# Redesigning an antibody Fv against a plasmid stabilization protein

The target is a plasmid stabilization system protein from Verrucomicrobiota, and the binder is an antibody Fv with a heavy (VH) and a light (VL) variable domain. The structures are models, and every effect on binding described here comes from a computed interface score; nothing was measured in the lab.

Target sequence: MKPIGVHAEAMEELADAMAFYESRAAGLGIDLQEKVDAAFARIQQSPEAWPPHKRGRFRKFFVERFPYVVFYLELPESILIVAIAHASRRPDYWTRRRVAE

Starting design: VH: DVQLQESGPSLVKPSQTLSLTCSVTGDSKSGGSRSWIRKFPGNRLEYMGYVNLNGEAYYNPSLKSRISITRDTSKNQYYLDLNSVTTEDTATYYCANLLLSYWGQGTLVTVSA VL: DIVLTQSPATLSVTPGNSVSLSCRASQSVSFFLHWYQQKSHESPRLLIKYVSIRASGIPSRFRGRGRGTRFRLSINSVETEDFGMYFCQQQKGSPWTFGGGTKLEIK

Backbone model:
Amino acid sequence: MKPIGVHAEAMEELADAMAFYESRAAGLGIDLQEKVDAAFARIQQSPEAWPPHKRGRFRKFFVERFPYVVFYLELPESILIVAIAHASRRPDYWTRRRVAE
Amino acid sequence: DVQLQESGPSLVKPSQTLSLTCSVTGDSKSGGSRSWIRKFPGNRLEYMGYVNLNGEAYYNPSLKSRISITRDTSKNQYYLDLNSVTTEDTATYYCANLLLSYWGQGTLVTVSA
Amino acid sequence: DIVLTQSPATLSVTPGNSVSLSCRASQSVSFFLHWYQQKSHESPRLLIKYVSIRASGIPSRFRGRGRGTRFRLSINSVETEDFGMYFCQQQKGSPWTFGGGTKLEIK
């Protein structure tokens, strides 16, 4: 299995979301973290199994129980998580993030 | 800049309740969760728990029977109460944000007869 | 509880040399491992979040890496202000736990 890397801006999105949900209900931010971590594991196990995002090279994974989508790119020797995006945000706001080959 | 400052007595007798206050200043977006952490002599750190915006709290199971973490939104203050203390509760106590990215200065509390 | 074991307990180094500090978790903590520095008479300061992301204002000589149960903090070209305690911390499992620390001291 290829190692997973997470773009710094994607981890910041997760941290912000966790803080928001935890402030609204005890344990809810921790639940989000668990669902996102499970998403990373599923992507690592089967990176080709999830829907493509438009016609580009990105794929997407819908986070269980939360309105978040994990966008990722399979590289030759790794998998890069490029965004952990709330479904209400402007589409494709993350597509210009820099990805290292 | 957000600033967190712990205050309260530096000496508490065994069997009493240790009560500390975390005061938050300079916060333009605060009202979120606040955590309490303590550092024992010998550099062991223990996460104690947090309280959220709604006053709901999580407690480390090792402390659950003795601990209460609460808040006063009008004063932007957060409180730690630890009941039935022993000398083993001697530590420096810190408050922090939920995810522990910024911490107060800490206050040393000694539990001694 | 998830136990974090840090090694070595004490690390003596001459300023200008590089070091690597180890943190091992008793079970996988995924990416939810963070590193803190605590200098004498100061509060803990977040250095590295989520294994490898430097916190704001942290110099590039601090680098984190690892996965699952094995993590390292590297300090390239140690400076005199780097001496103090270093702790790893996990936020994967409840309760959140810290490692026992590594003391970085001048040789």

Residues are numbered sequentially along each chain, not by an antibody scheme.

In the starting model, VH covers the end of a target helix and the loop after it, around E22 to G27. VH Y50 and N52 reach E22, while L98 and L99 pack against E22 and A15. VL lies across a greasier area: F31 meets target I4, V6 and F40, F32 meets L14, Q33 and D37, and K49 forms a salt bridge with E12. Each mutant below carries one substitution and is compared with the running best.

## 1. VL F32R

What happens if the CDR-L1 phenylalanine at VL 32 becomes arginine?

Prediction: F32R ranks far lower than the starting design, which stays the running best. F32 packs on target L14, Q33 and D37; with R32 the model finds no placement it can trust. Arginine could in principle pair with the acidic D37, but that possible gain evidently doesn't replace the lost aromatic ring.

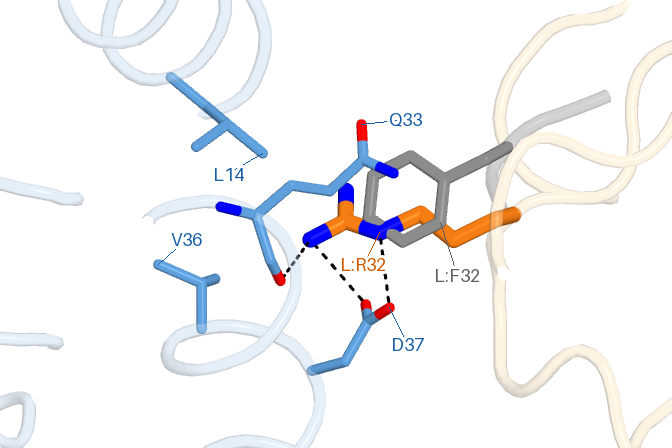
Close-up of VL F32R, with the old side chain in gray, the new one in orange and target residues L14, Q33, V36 and D37 in blue. In every panel, a dashed line is a polar contact in that particular model; the discussion ignores those that don't recur across predictions.

## 2. VL F31M

Next door in CDR-L1, can methionine stand in for phenylalanine?

Prediction: F31M comes out ahead of the starting design and becomes the running best. F31 packs on target I4, V6 and F40. M31 keeps V6 and F40, gives up I4 and picks up M11. A likely reason is that methionine stays hydrophobic while being more flexible than a rigid ring.

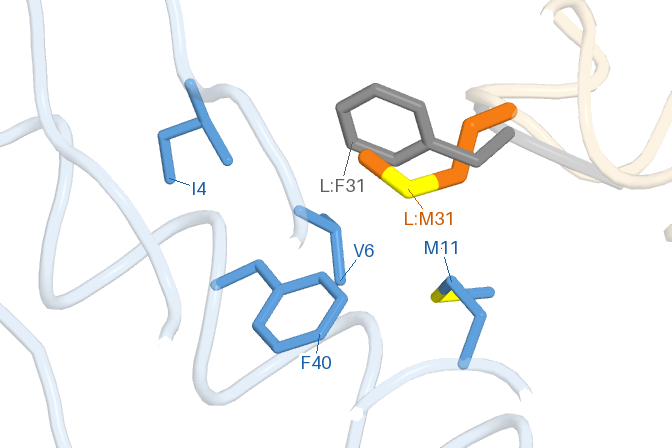
Close-up of VL F31M with target residues I4, V6, M11 and F40.

## 3. VL F32E

Back at VL 32, how does a negative charge fare?

Prediction: F32E is predicted to impair binding severely, so the F31M design remains the running best. F32 now packs on target Q33 and D37, and E32 leaves the model without a dependable pose. Glutamate removes the ring and also brings a negative charge towards D37, which probably repels it.

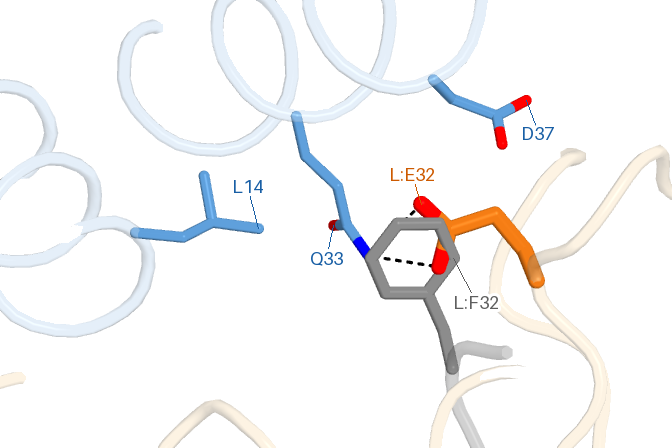
Close-up of VL F32E with target residues L14, Q33 and D37.

## 4. VH S33I

What does a larger, greasy side chain do at VH 33 in CDR-H1?

Prediction: S33I ranks higher and is carried forward as the new running best. S33 makes only marginal contact with target E22 and S23, whereas I33 packs against both. The simplest inference is size: isoleucine fills space that serine leaves open.

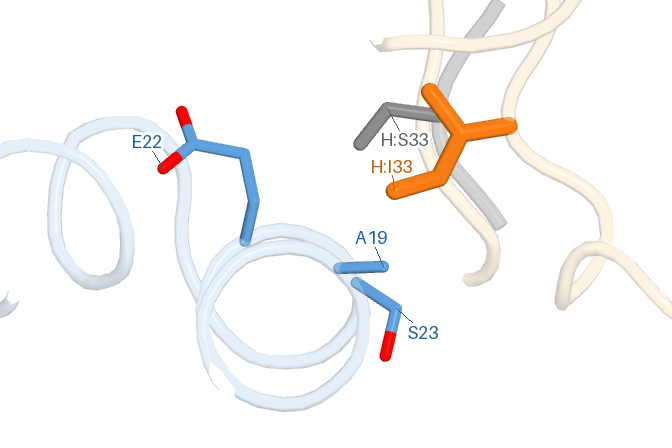
Close-up of VH S33I with target residues A19, E22 and S23.

## 5. VL S30V

Does VL 30, in CDR-L1, tolerate valine, which is similar in size but nonpolar?

Prediction: S30V brings a large predicted loss, and the running best is unchanged. S30 hydrogen-bonds to target D37; the V30 mutant has no reliable modelled pose. Valine cannot make that hydrogen bond through its side chain, which may leave the charged D37 poorly satisfied.

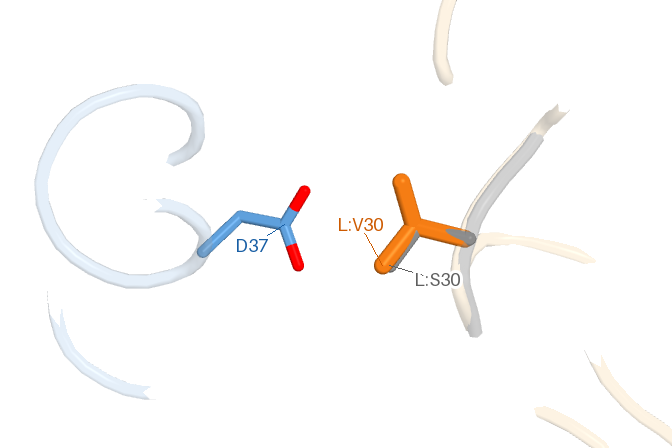
Close-up of VL S30V, laid onto the earlier design's pose, with target residue D37.

## 6. VL Y50A

How much does the CDR-L2 tyrosine at VL 50 contribute?

Prediction: Y50A is roughly level with the running best, which is kept. Y50 packs on target M11, and the much smaller A50 still does. Most of the tyrosine side chain therefore seems to add little here.

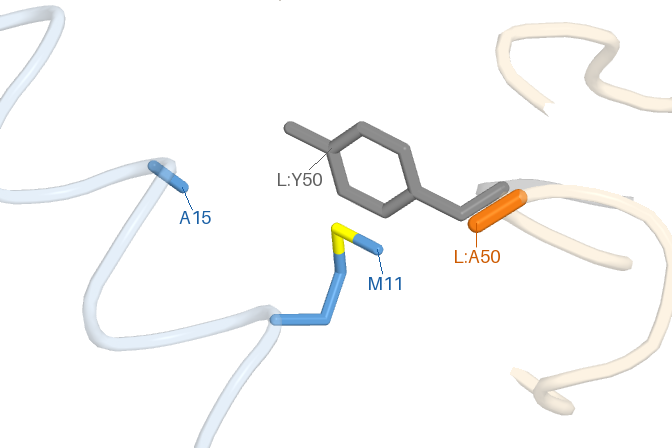
Close-up of VL Y50A with target residues M11 and A15.

## 7. VH N54A

Is the side chain of VH N54, in CDR-H2, needed?

Prediction: N54A makes no real difference, and the running best stays in place. N54 hydrogen-bonds to the backbone of target R24, while A54 only grazes S23 and R24. Losing a hydrogen bond without a predicted penalty suggests that this one is worth little, perhaps because water can replace it.

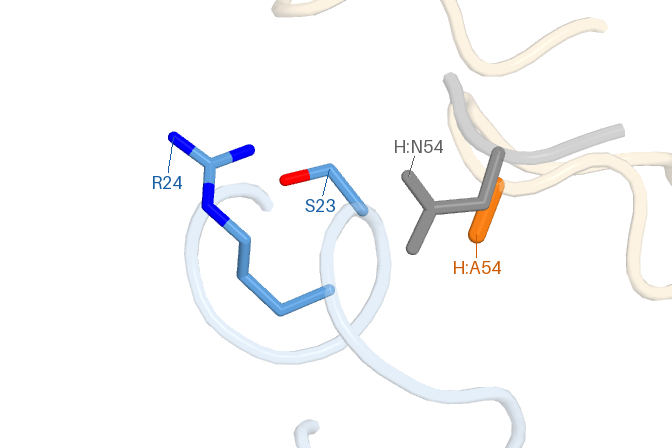
Close-up of VH N54A with target residues S23 and R24.

## 8. VL S30A

If VL 30 becomes alanine, smaller than valine, what changes?

Prediction: S30A falls far behind in the prediction, and serine is retained. The hydrogen bond to target D37 disappears, leaving A30 with slight contact there. Nearby, VL F32 gains packing on L14 while M31 loses M11. Since alanine adds no bulk, the missing hydroxyl is the likelier cause of the loss.

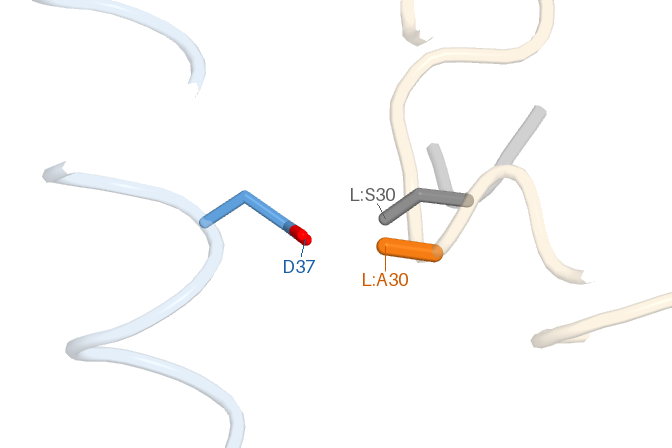
Close-up of VL S30A with target residue D37.

## 9. VH Y50W

Can tryptophan replace the CDR-H2 tyrosine at VH 50?

Prediction: Y50W ranks far lower, so the running best keeps its tyrosine. Y50 both packs on and hydrogen-bonds to target E22; with W50, no pose can be relied on. Tryptophan's larger side chain may simply fit badly.

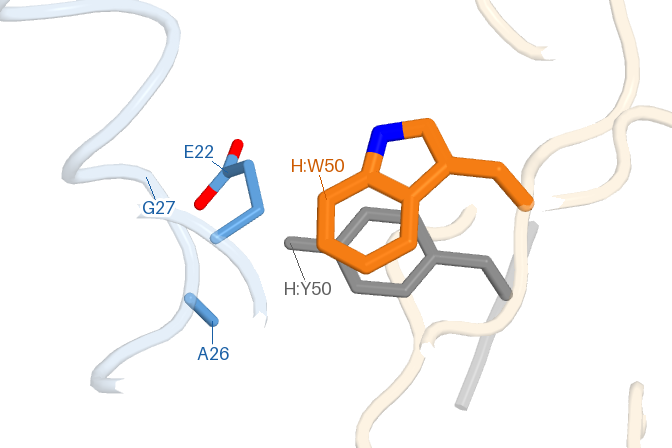
Close-up of VH Y50W with target residues E22, A26 and G27.

## 10. VH L99G

What if the CDR-H3 leucine at VH 99 loses its side chain?

Prediction: L99G is predicted to impair binding greatly and is not adopted. L99 packs on target A15, and G99 holds no stable contact with the target. VL F32 gains packing on L14, which doesn't make up the difference. Glycine offers no hydrophobic side chain to cover A15, and its flexibility may also unsettle the loop.

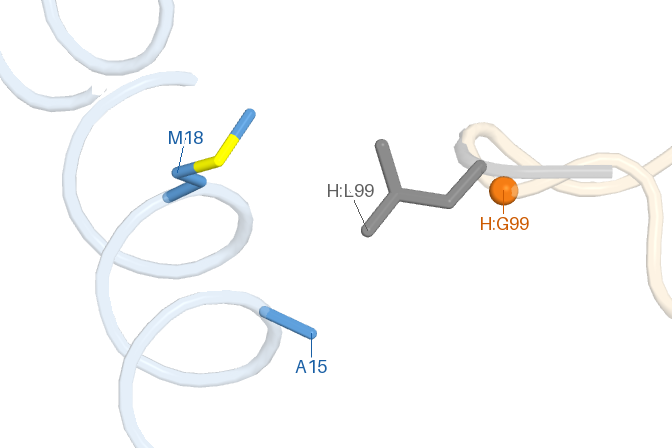
Close-up of VH L99G with target residues A15 and M18.

## 11. VL F32Q

Does an uncharged polar residue work at VL 32?

Prediction: F32Q lands far behind the running best, which stands. The packing of F32 on target Q33 and D37 gives way to a model with no convincing pose for Q32. Because glutamine carries no charge, charge alone cannot explain the failures at this position; the lost aromatic ring is common to all of them.

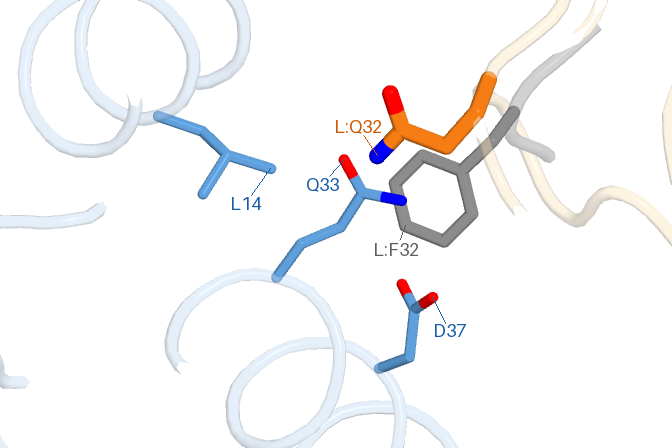
Close-up of VL F32Q with target residues L14, Q33 and D37.

## 12. VH L98F

What does an aromatic ring do at VH 98 in CDR-H3?

Prediction: L98F brings a large predicted gain and becomes the running best. L98 packs on target E22 alone; F98 reaches M18 and A19 as well. The broader ring probably covers more of this helix's hydrophobic surface.

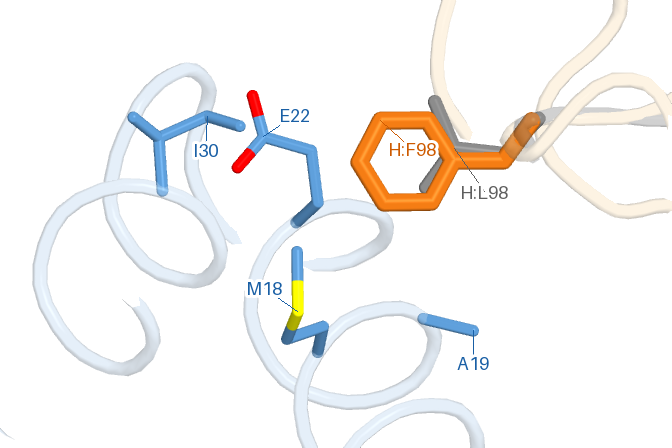
Close-up of VH L98F with target residues M18, A19, E22 and I30.

## 13. VH Y50W

With F98 in place, does tryptophan at VH 50 fare differently?

Prediction: Y50W still ranks lower, though by less than before, and tyrosine stays. This time W50 is placed, packing on target E22 and A26, but the hydrogen bond to E22 is gone. VH I33 gains A19 and N54 bonds to the backbone of S23, while L53 loses its packing on S23. The lost bond to E22 is a plausible cause, though the neighbours' shifts blur the picture.

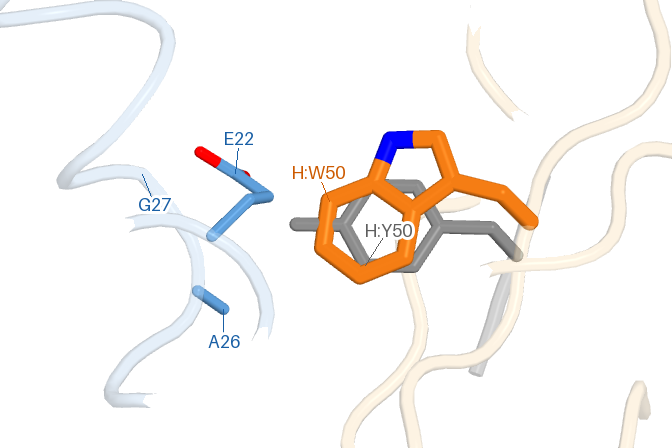
Close-up of VH Y50W with target residues E22, A26 and G27.

## 14. VH N52S

Can the shorter serine do the job of asparagine at VH 52 in CDR-H2?

Prediction: N52S gives a plain predicted loss, and N52 is kept. N52 packs on target S23 and hydrogen-bonds to the backbone of E22; S52 keeps only the packing. VH I33 gains A19, but E56 loses its packing on A26. Serine is probably too short to maintain the bond.

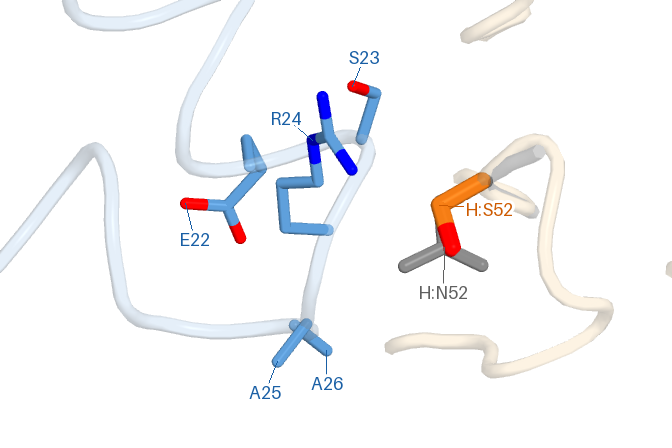
Close-up of VH N52S with target residues E22, S23, R24, A25 and A26.

## 15. VH F98R

How does a long, positively charged side chain compare with phenylalanine at VH 98?

Prediction: F98R is far behind, and F98 remains. R98 still packs on target M18 but loses A19 and E22. Around it, I33 loses S23, E56 loses A26 and L99 loses A15, while N54 gains a bond to the backbone of S23 and VL F32 gains L14. A charged group is likely a poor match for this largely hydrophobic patch.

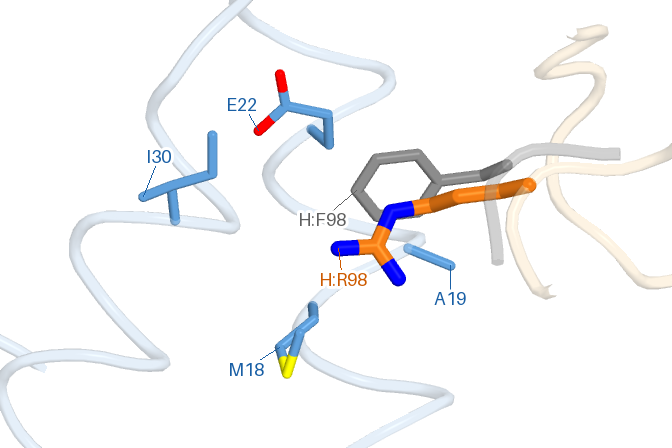
Close-up of VH F98R with target residues M18, A19, E22 and I30.

## The final design

The overall best is the L98F mutant, which combines VL F31M, VH S33I and VH L98F. It is predicted to bind far better than the starting design.

Final design: VH: DVQLQESGPSLVKPSQTLSLTCSVTGDSKSGGIRSWIRKFPGNRLEYMGYVNLNGEAYYNPSLKSRISITRDTSKNQYYLDLNSVTTEDTATYYCANFLLSYWGQGTLVTVSA VL: DIVLTQSPATLSVTPGNSVSLSCRASQSVSMFLHWYQQKSHESPRLLIKYVSIRASGIPSRFRGRGRGTRFRLSINSVETEDFGMYFCQQQKGSPWTFGGGTKLEIK

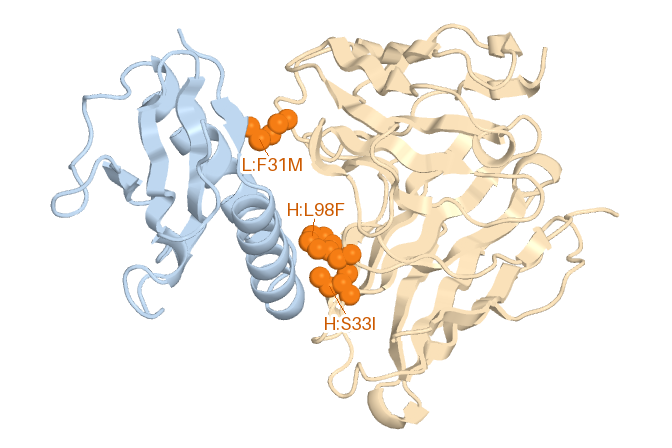
The whole final complex, with the target in pale blue, the binder in pale orange and the side chains that differ from the start as orange spheres.

## What this target wants from a binder

The predictions favor a hydrophobic CDR-H3 over the target helix around A15 to E22: phenylalanine at VH 98, and a leucine rather than a bare glycine at VH 99. Beside it, VH 33 does better with isoleucine than with serine.

At the helix end, they favor side chains that hydrogen-bond to E22: tyrosine at VH 50, and asparagine at VH 52, which bonds to its backbone. Neighbouring contacts shifted in those tests, so the bonds are the likely reason, not a proven one.

On the light chain, VL 32 calls for phenylalanine, since arginine, glutamate and glutamine all fail there, and VL 30 for serine facing D37. Methionine suits VL 31. VL Y50 and VH N54 look more open to change, as alanine costs neither anything noticeable. VL K49, which pairs with E12, was never varied, so its importance is unknown.

What to avoid, on these predictions, is putting charge into the hydrophobic contacts, removing the hydroxyl that faces D37, or assuming that a bigger aromatic is always better.